# A nanobody against a DUF3768 domain-containing protein

The target is a DUF3768 domain-containing protein, shown here as what may be a single domain. Its site combines a strand open to backbone pairing, an adjoining helix with acidic and nonpolar side chains, and an N-terminal loop.

Target: MRWPVSVGKEKGDFGKGVSNFSEDNLMTTSAQPQTDRPNPAVIAAQNDAFRRFACLGIKPDQPIQGRLVVTQSMMEAGDGFVNAAVQAVGAFDTFEPENDPEGWHDFGAVEIQGETVFWKVDLYEADTDFRYGAEAPDDLETTMRVLTIMMARDW

Starting nanobody: EVQVVESGGGLVQPGGSLRLSCAASGFTFNSDDYSIAWYRQAPGNQHERVAIIYRSGTTKYRDSVKGRFTISRDNAKNTGYLQMNSLKSEDTAVYYCATSYEDYNGGLVLDYIWGQGTQVTVSS

Predicted starting complex, target first:
Amino acid sequence: MRWPVSVGKEKGDFGKGVSNFSEDNLMTTSAQPQTDRPNPAVIAAQNDAFRRFACLGIKPDQPIQGRLVVTQSMMEAGDGFVNAAVQAVGAFDTFEPENDPEGWHDFGAVEIQGETVFWKVDLYEADTDFRYGAEAPDDLETTMRVLTIMMARDW
Amino acid sequence: EVQVVESGGGLVQPGGSLRLSCAASGFTFNSDDYSIAWYRQAPGNQHERVAIIYRSGTTKYRDSVKGRFTISRDNAKNTGYLQMNSLKSEDTAVYYCATSYEDYNGGLVLDYIWGQGTQVTVSS
């Protein structure tokens, strides 16, 4: 568990996780009207940037909305275990076709103190209470990310 | 403004008792789906979680306080509590109330609401 951060001073922010959202999003909106299919390399870069920001505090070039969530069984493994897992997930960079067949960089596993810890990034359509997958996952304005860190048994 | 405020700390002799309170304002623990945890930090040490009560009512404790401390909540009063009995000198610390939103899967969002802390001193 990281040293406490000052959150909850603004009621609307604490339910959304990572609060760095897009006052600058006007400069980042662009469309490619001739193709709707997301480029895996773009999504992977966005997922990497979000994971590094949420876990390590490395600020992304563009705001990426999302949350960092841990399961209750992770919490019960202890603060030191959670902190070690968050650090390792943020630093993860060993994607191979066998564990990342779509190239989205949205899942992995780390070994923490002899335990296997899984992580995943789910991409949701923003403002739908996580009920629908993102329609345009490379559009940061309409995509909400959830990074979940879990024990292998929570999978 | 959304905040939690701790109270109930003080100076007590070994073997004594204190009850800490964590009052929420600007949100409600039950209707906003929050867990309540107590952390403590002694000078020069990292903070450590002492106890947590989840929205479900499930409680968990650090081994060093099991049987001596009891966490509870009164959602009608928007307040969490830590009853501390059989206090020892190693319990001396600033105690912080921390709360985290629970998502619909029971996961905890790591974006805590923290108080300013209340000092507990156990000394002869």
């Amino acid at each position: 568990m990281r040293w406490p951060v000052s959150v909850g001073k603004e009621k609307g922010d604490f339910g959304k996780g990572v609060s760095n959202f897009s006052e600058d999003n006007l400069m980042t909106t662009s469309a490619q009207p001739q193709t709707d299919r997301p480029n895996p390399a773009v999504i992977a870069a966005q997922n990497d940037a979000f994971r590094r920001f949420a876990c390590l505090g490395i600020k992304p070039d563009q705001p990426i909305q999302g949350r960092l969530v841990v399961t209750q069984s992770m919490m019960e493994a202890g603060d030191g275990f959670v902190n070690a897992a968050v650090q390792a997930v943020g630093a993860f960079d060993t994607f191979e076709p066998e564990n990342d067949p779509e190239g989205w960089h949205d899942f992995g596993a780390v070994e923490i103190q002899g335990e296997t810890v899984f992580w995943k990034v789910d991409l949701y359509e923003a403002d739908t209470d996580f009920r629908y997958g993102a329609e345009a996952p490379d559009d940061l304005e309409t995509t909400m990310r959830v990074l979940t860190i879990m024990m292998a048994r929570d999978w | 403004e959304v905040q939690v405020v701790e109270s109930g700390g003080g100076l007590v002799q070994p073997g004594g008792s204190l009850r800490l309170s964590c009052a929420a304002s600007g949100f409600t623990f039950n209707s906003d789906d929050y867990s309540i945890a107590w952390y403590r930090q002694a000078p020069g040490n990292q903070h450590e979680r002492v106890a947590i009560i989840y929205r479900s009512g499930t409680t968990k404790y650090r081994d060093s306080v099991k049987g001596r401390f009891t966490i509870s909540r009164d959602n009608a009063k928007n307040t969490g509590y830590l009853q501390m009995n059989s206090l020892k000198s190693e319990d001396t610390a600033v105690y912080y109330c921390a709360t985290s939103y629970e998502d619909y899967n029971g996961g905890l969002v790591l974006d805590y609401i923290w108080g300013q802390g209340t000092q507990v001193t156990v000394s002869s």

Numbering is sequential along each chain and follows no antibody scheme. Initially, the binder's CDR3 loop pairs with target strand residues L68 and V70, while its CDR2 and framework meet the target helix around E76. Nothing here is measured in a laboratory: both the structures and the effects of substitutions are computed predictions. Each trial alters the template, meaning the best binder design so far.

## Trial 1: G26S and D111T

G26 in CDR1 has no consistent target contact, and D111 in CDR3 grazes target V5 and V7. Against the target, this variant is predicted to perform far worse than the template. No reliable pose emerges to show which substitution is responsible, and neither is kept.

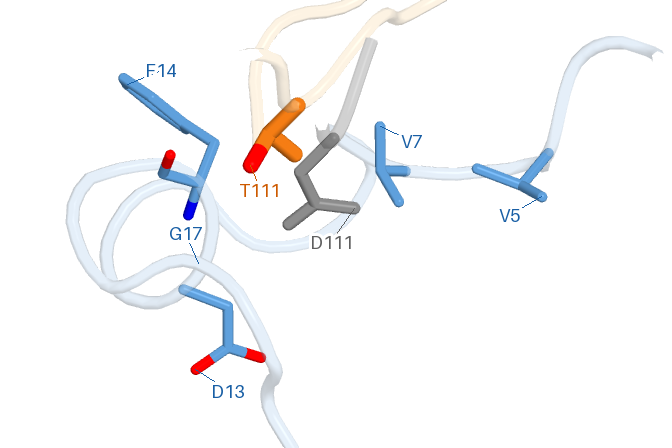
D111T is overlaid on the earlier pose near target V5, V7, D13 and F14, with the old side chain gray, the new one orange and target residues blue. The close-ups each come from a single predicted structure, whose polar contacts are dashed; a bond that most other predictions lack is treated as absent in the text.

## Trial 2: L110I and Y112P

In CDR3, L110 pairs its backbone with target L68 and rests against L68 and V70, while Y112 meets target M1. Modelling suggests that these substitutions loosen binding, so the template stands. The new pose is uncertain. Isoleucine's branching near the backbone or proline's rigidity could disturb the strand pairing.

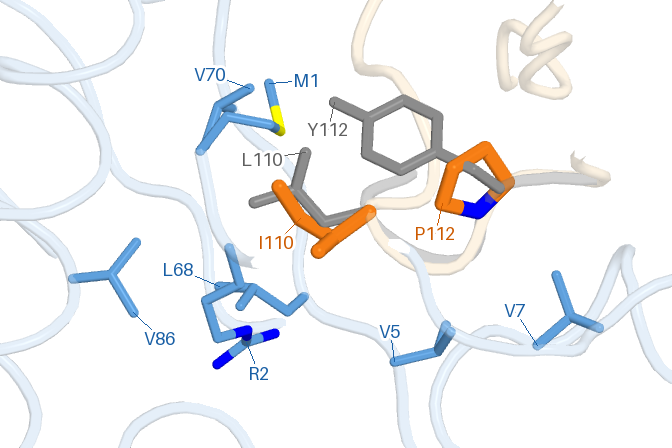
L110I and Y112P are overlaid on the earlier pose near target M1, L68 and V70.

## Trial 3: L108Y

L108 in CDR3 shares a backbone hydrogen bond with target V70 and nestles against target Q72 and M75. The predicted effect of L108Y is to reduce binding, and leucine stays. The variant cannot be placed reliably, but a rigid phenol ring may be too large for this space.

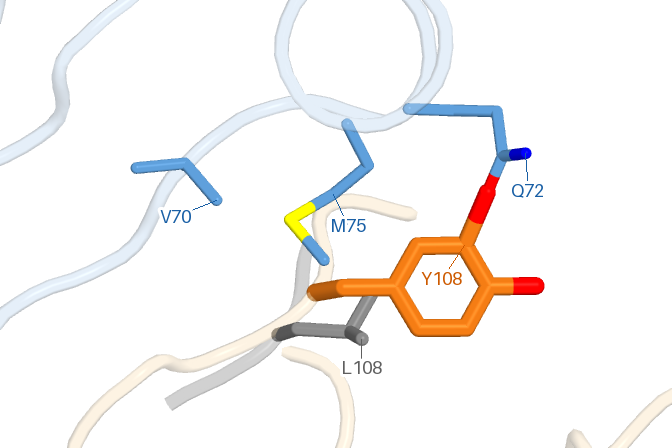
L108Y is shown with target V70, Q72 and M75.

## Trial 4: D103T

D103 in CDR3 only brushes target V69. With D103T, modelled binding rises, and the variant becomes the template. Threonine settles against V69, the pose shifts, and binder E102 gains a hydrogen bond to target Q72. A methyl group probably suits the nonpolar valine better than a carboxylate does.

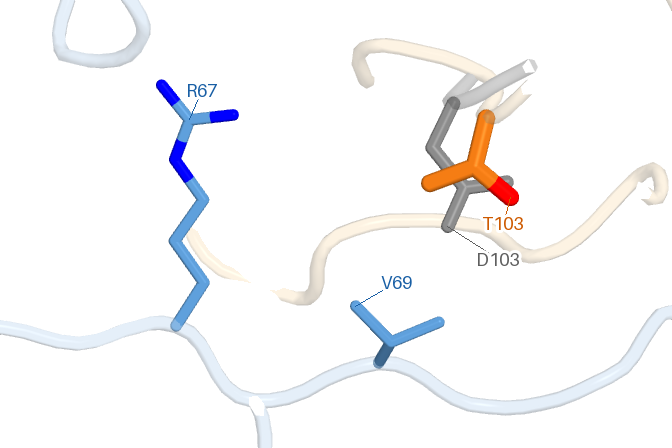
D103T is shown with target R67 and V69.

## Trial 5: Y101I

Y101 in CDR3 makes glancing contact with target R67. Weaker binding is computed for Y101I, so tyrosine remains. Isoleucine grazes R67 just as lightly in a shifted pose, leaving the loss unexplained by the contacts.

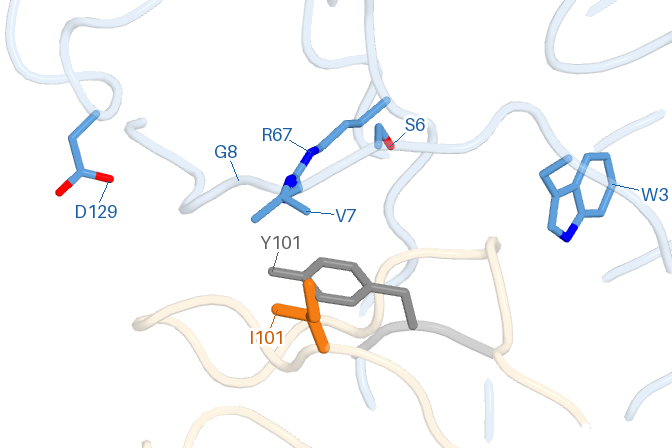
Y101I is shown with target W3, S6, V7 and R67.

## Trial 6: F27L and Y34F

Neither F27 nor Y34, both in CDR1, holds a steady target contact. The pair of substitutions is predicted to leave a poorer binder than the template and is set aside. Both positions stay out of contact, while a shift brings binder H47 against target W3 and binder D111 against target K9. These gains do not explain the decline, which might reflect altered loop support.

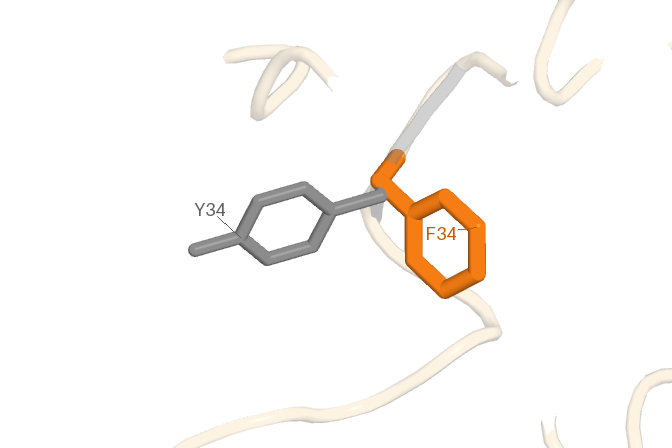
Y34F is shown with the old binder overlaid on the new pose and no target residue close enough to draw.

## Trial 7: G106T and L110R

The backbone of CDR3 residue G106 hydrogen-bonds to target Q72, and L110 lies along target L68 and V70. This variant is predicted to perform far worse than the template and is dropped. It has no dependable pose. Threonine may restrict the loop, arginine may bring charge into a nonpolar patch, or both.

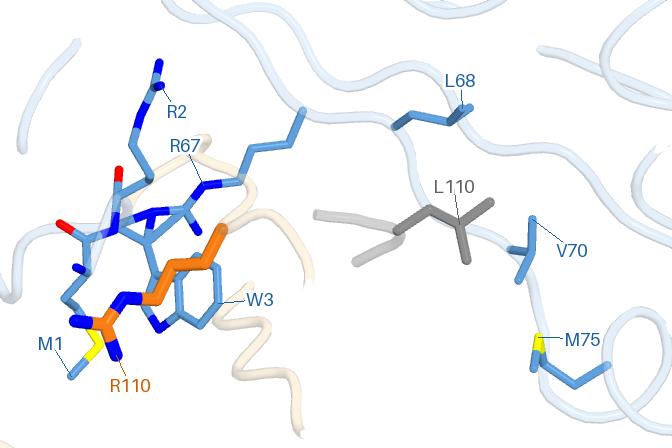
L110R is overlaid on the earlier pose near target R67, L68, V70 and M75.

## Trial 8: F27Y and Y112W

Binder F27 lacks a steady partner, and Y112 now just reaches target M75. The modelled complex suggests that these substitutions tighten binding, and both join D103T in the template.

Y27 remains out of contact, whereas W112 presses against target M75, plausibly because its broader ring covers methionine better. As the pose shifts, binder H47 meets target M1, and binder R49 leans on M75 and hydrogen-bonds to its backbone. R49 loses its salt bridge to target E76, and binder T103 its packing against target V69. This trial alone cannot divide the credit.

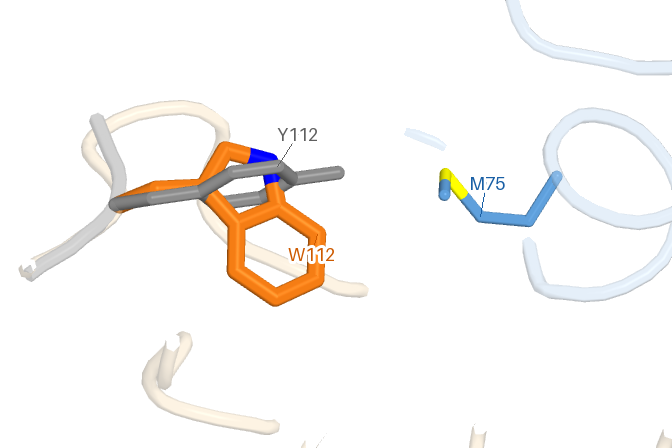
Y112W is shown beside target M75, with the old binder overlaid on the new pose.

## Trial 9: Y27F and Y54W

Binder Y27 has no regular contact, while Y54 in CDR2 lies against target Q72 and E76 and hydrogen-bonds to the latter. What this pair does to predicted binding is essentially nothing, so the template stands. W54 spans target Q72, M75 and E76 without that bond. The shifted pose also loses the packing of binder Y39 and H47 against the target's N-terminal loop, and the bond from binder E102 to Q72. Broader ring contact may offset these losses.

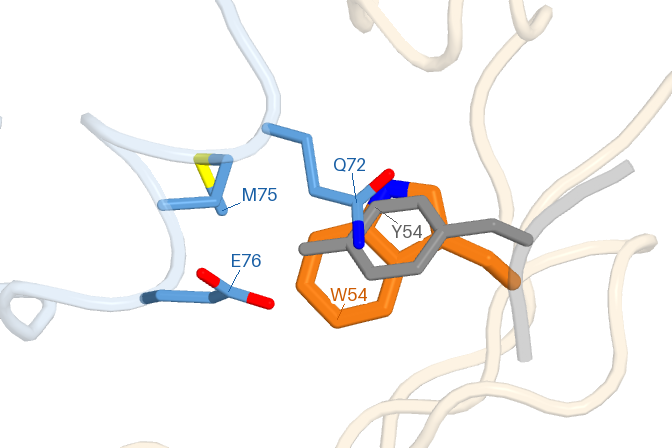
Y54W is shown with target Q72, M75 and E76.

## Trial 10: Y54T

Binder Y54 covers target Q72 and E76 on the helix. With Y54T, modelled binding drops sharply, and tyrosine is retained. No trustworthy pose results. Threonine keeps a hydroxyl but is probably too short to replace an aromatic ring's surface.

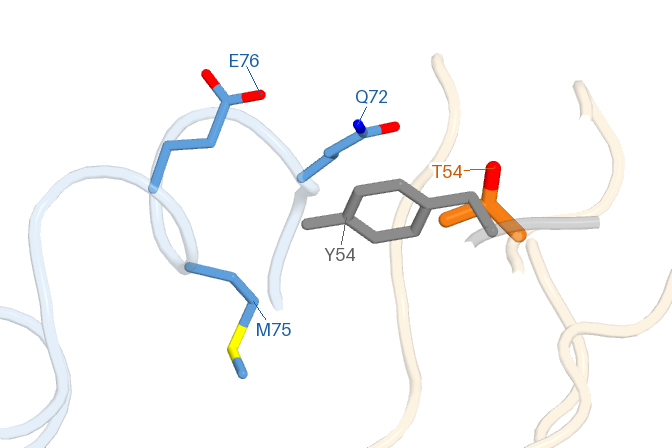
Y54T is shown with target Q72, M75 and E76.

## Trial 11: G106Y

Binder G106 engages target Q72 through its backbone. Much weaker binding is computed for G106Y, which is not kept. Its placement is uncertain, but the loop may need glycine's small size or unusual backbone angles, an inference also consistent with the variant containing G106T.

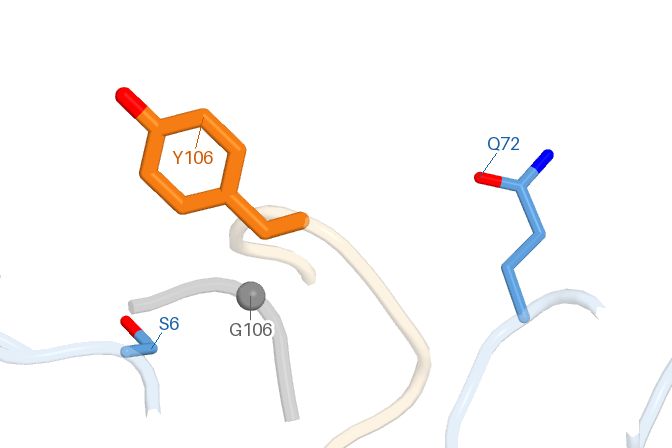
G106Y is shown with target S6 and Q72.

## Trial 12: Y54W

Binder Y54, in contact with target Q72 and E76, now changes to tryptophan with Y27 left in place. Binding is predicted to stay about the same, and the template stands. W54 again adds contact with target M75 and gives up the bond to E76. In the shifted pose, binder H47 leaves target M1, and binder E102 and G106 lose their bonds to Q72. The resemblance to trial 9 suggests that either large ring serves at position 54 and that the hydroxyl of Y27 matters little.

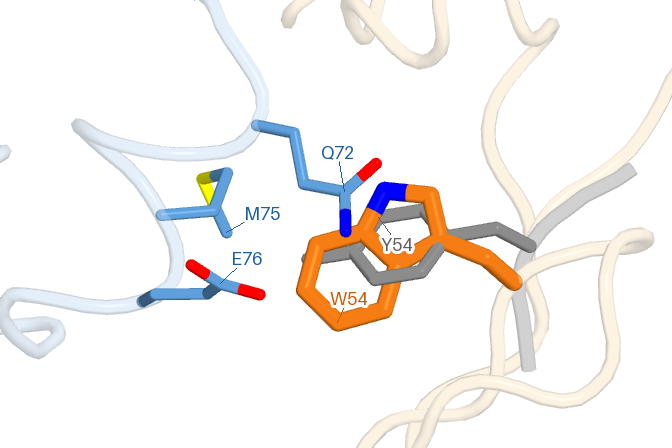
Y54W is shown beside target Q72, M75 and E76.

## Trial 13: D33M and I52T

D33 in CDR1 sits near the like-charged target D13, and I52 in CDR2 skims target E76. The variant is predicted to perform far worse than the template and is discarded. Without a credible pose, the cause stays open. Any relief of charge repulsion may be outweighed by poorer support for CDR2 or an ill-fitting methionine.

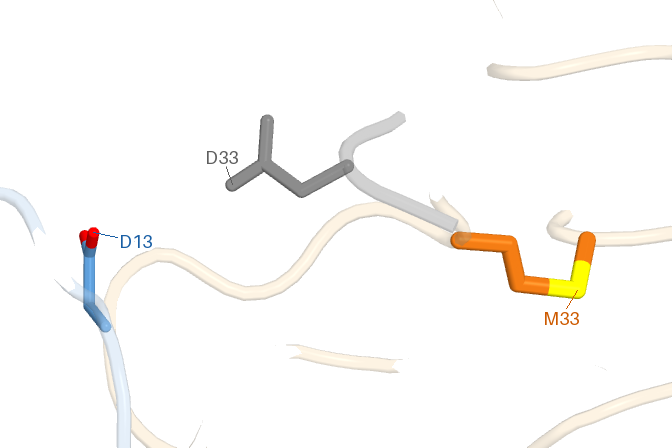
D33M is overlaid on the earlier pose near target D13.

## Trial 14: W112Y

Binder W112 rests against target M75. The modelled complex suggests that restoring tyrosine greatly loosens binding, so tryptophan stays. Y112 only grazes M75, and the pose shifts. Binder R49 loses its packing against M75 and switches its salt bridge from target D79 to E76, while binder L108 gains contact with target Q72. This single reversal points to W112 as the source of the gain in trial 8, probably through fuller coverage of the methionine.

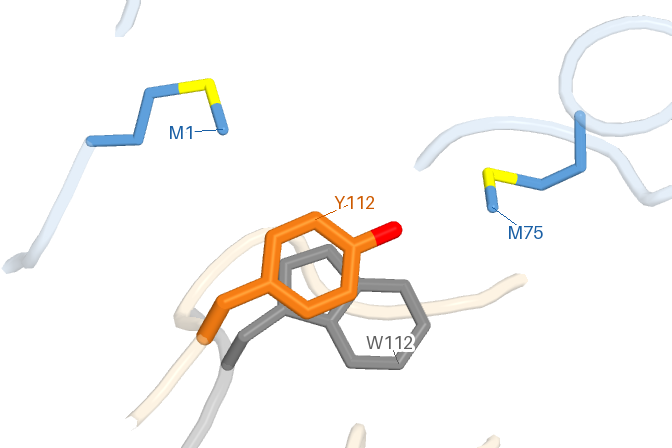
W112Y is shown with target M1 and M75.

## Trial 15: I113P

I113 in CDR3 has no persistent target contact. The predicted effect of I113P is to reduce binding greatly, and isoleucine remains. Proline also lacks a partner, but the pose moves: binder Y39 loses its hydrogen bond to target D79, while binder L108 and L110 gain contact with target Q72 and W3, respectively. Proline may distort the backbone that positions neighbouring W112.

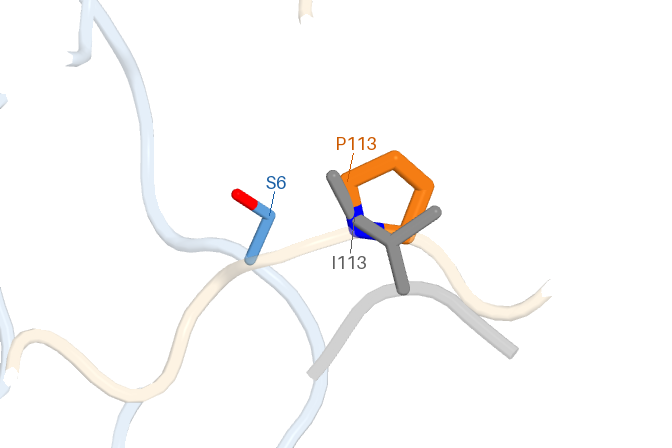
I113P is shown with target S6.

## Trial 16: Y54W and N105D

Binder Y54 meets target Q72 and E76, while N105 in CDR3 has no stable contact. With both substituted, modelled binding drops steeply, and neither is kept. W54 touches target Q72 and M75 but not E76, and D105 finds no partner. The shifted pose separates binder Y39 from target W3 and breaks the bonds from binder E102 and G106 to Q72. Because Y54W alone is roughly neutral, N105D appears responsible, at least alongside W54, perhaps because its charge reshapes the loop.

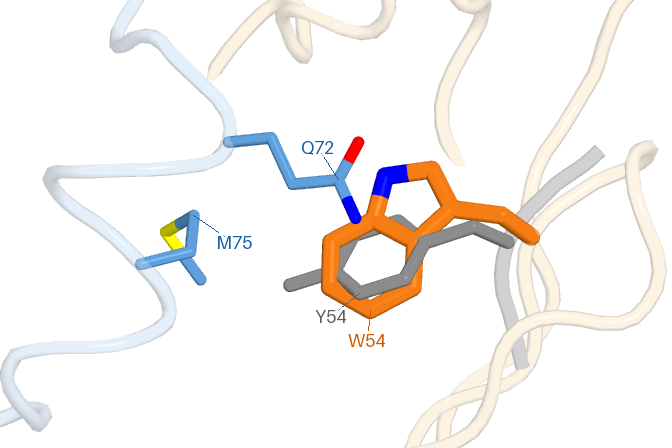
Y54W is shown near target Q72 and M75, with the old binder overlaid on the new pose.

## The resulting design

The best design overall comes from trial 8 and carries F27Y, D103T and Y112W. It is predicted to bind far better than the start, with moderate confidence in its modelled interface.

Final nanobody: EVQVVESGGGLVQPGGSLRLSCAASGYTFNSDDYSIAWYRQAPGNQHERVAIIYRSGTTKYRDSVKGRFTISRDNAKNTGYLQMNSLKSEDTAVYYCATSYETYNGGLVLDWIWGQGTQVTVSS

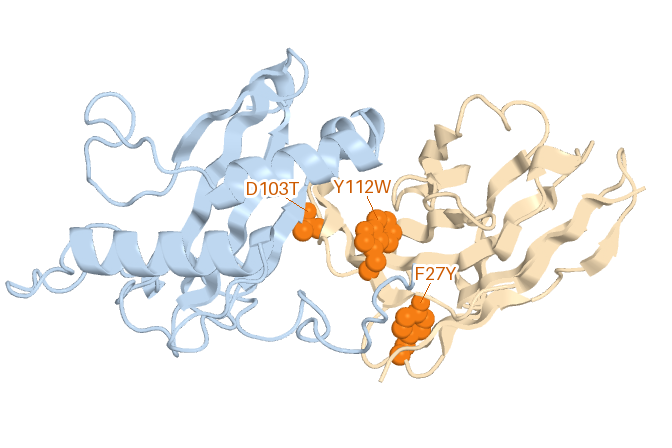
The whole complex shows the target in pale blue and the binder in pale orange, with F27Y, D103T and Y112W as orange spheres.

## What this target wants from a binder

Along the target strand, the predictions favor backbone pairing from binder positions 108 and 110 to target V70 and L68, with leucine at both, although position 110 is never varied alone. Nearby, they favor glycine at binder position 106, tyrosine over isoleucine at 101, and threonine over aspartate at 103.

At the helix, they favor large aromatic side chains: tryptophan at binder position 112 against target M75, and tyrosine or tryptophan at 54 across target Q72 and E76. The modelled framework also takes part, with binder Y39 and R49 offering polar partners to target D79, and binder H47 and W114 covering target W3.

The predictions argue against a small side chain at binder position 54, tyrosine at 106 or 108, proline at 113 and, at least alongside W54, aspartate at 105. They also favor caution at loop positions without direct contacts, where a substitution can still shift the whole interface.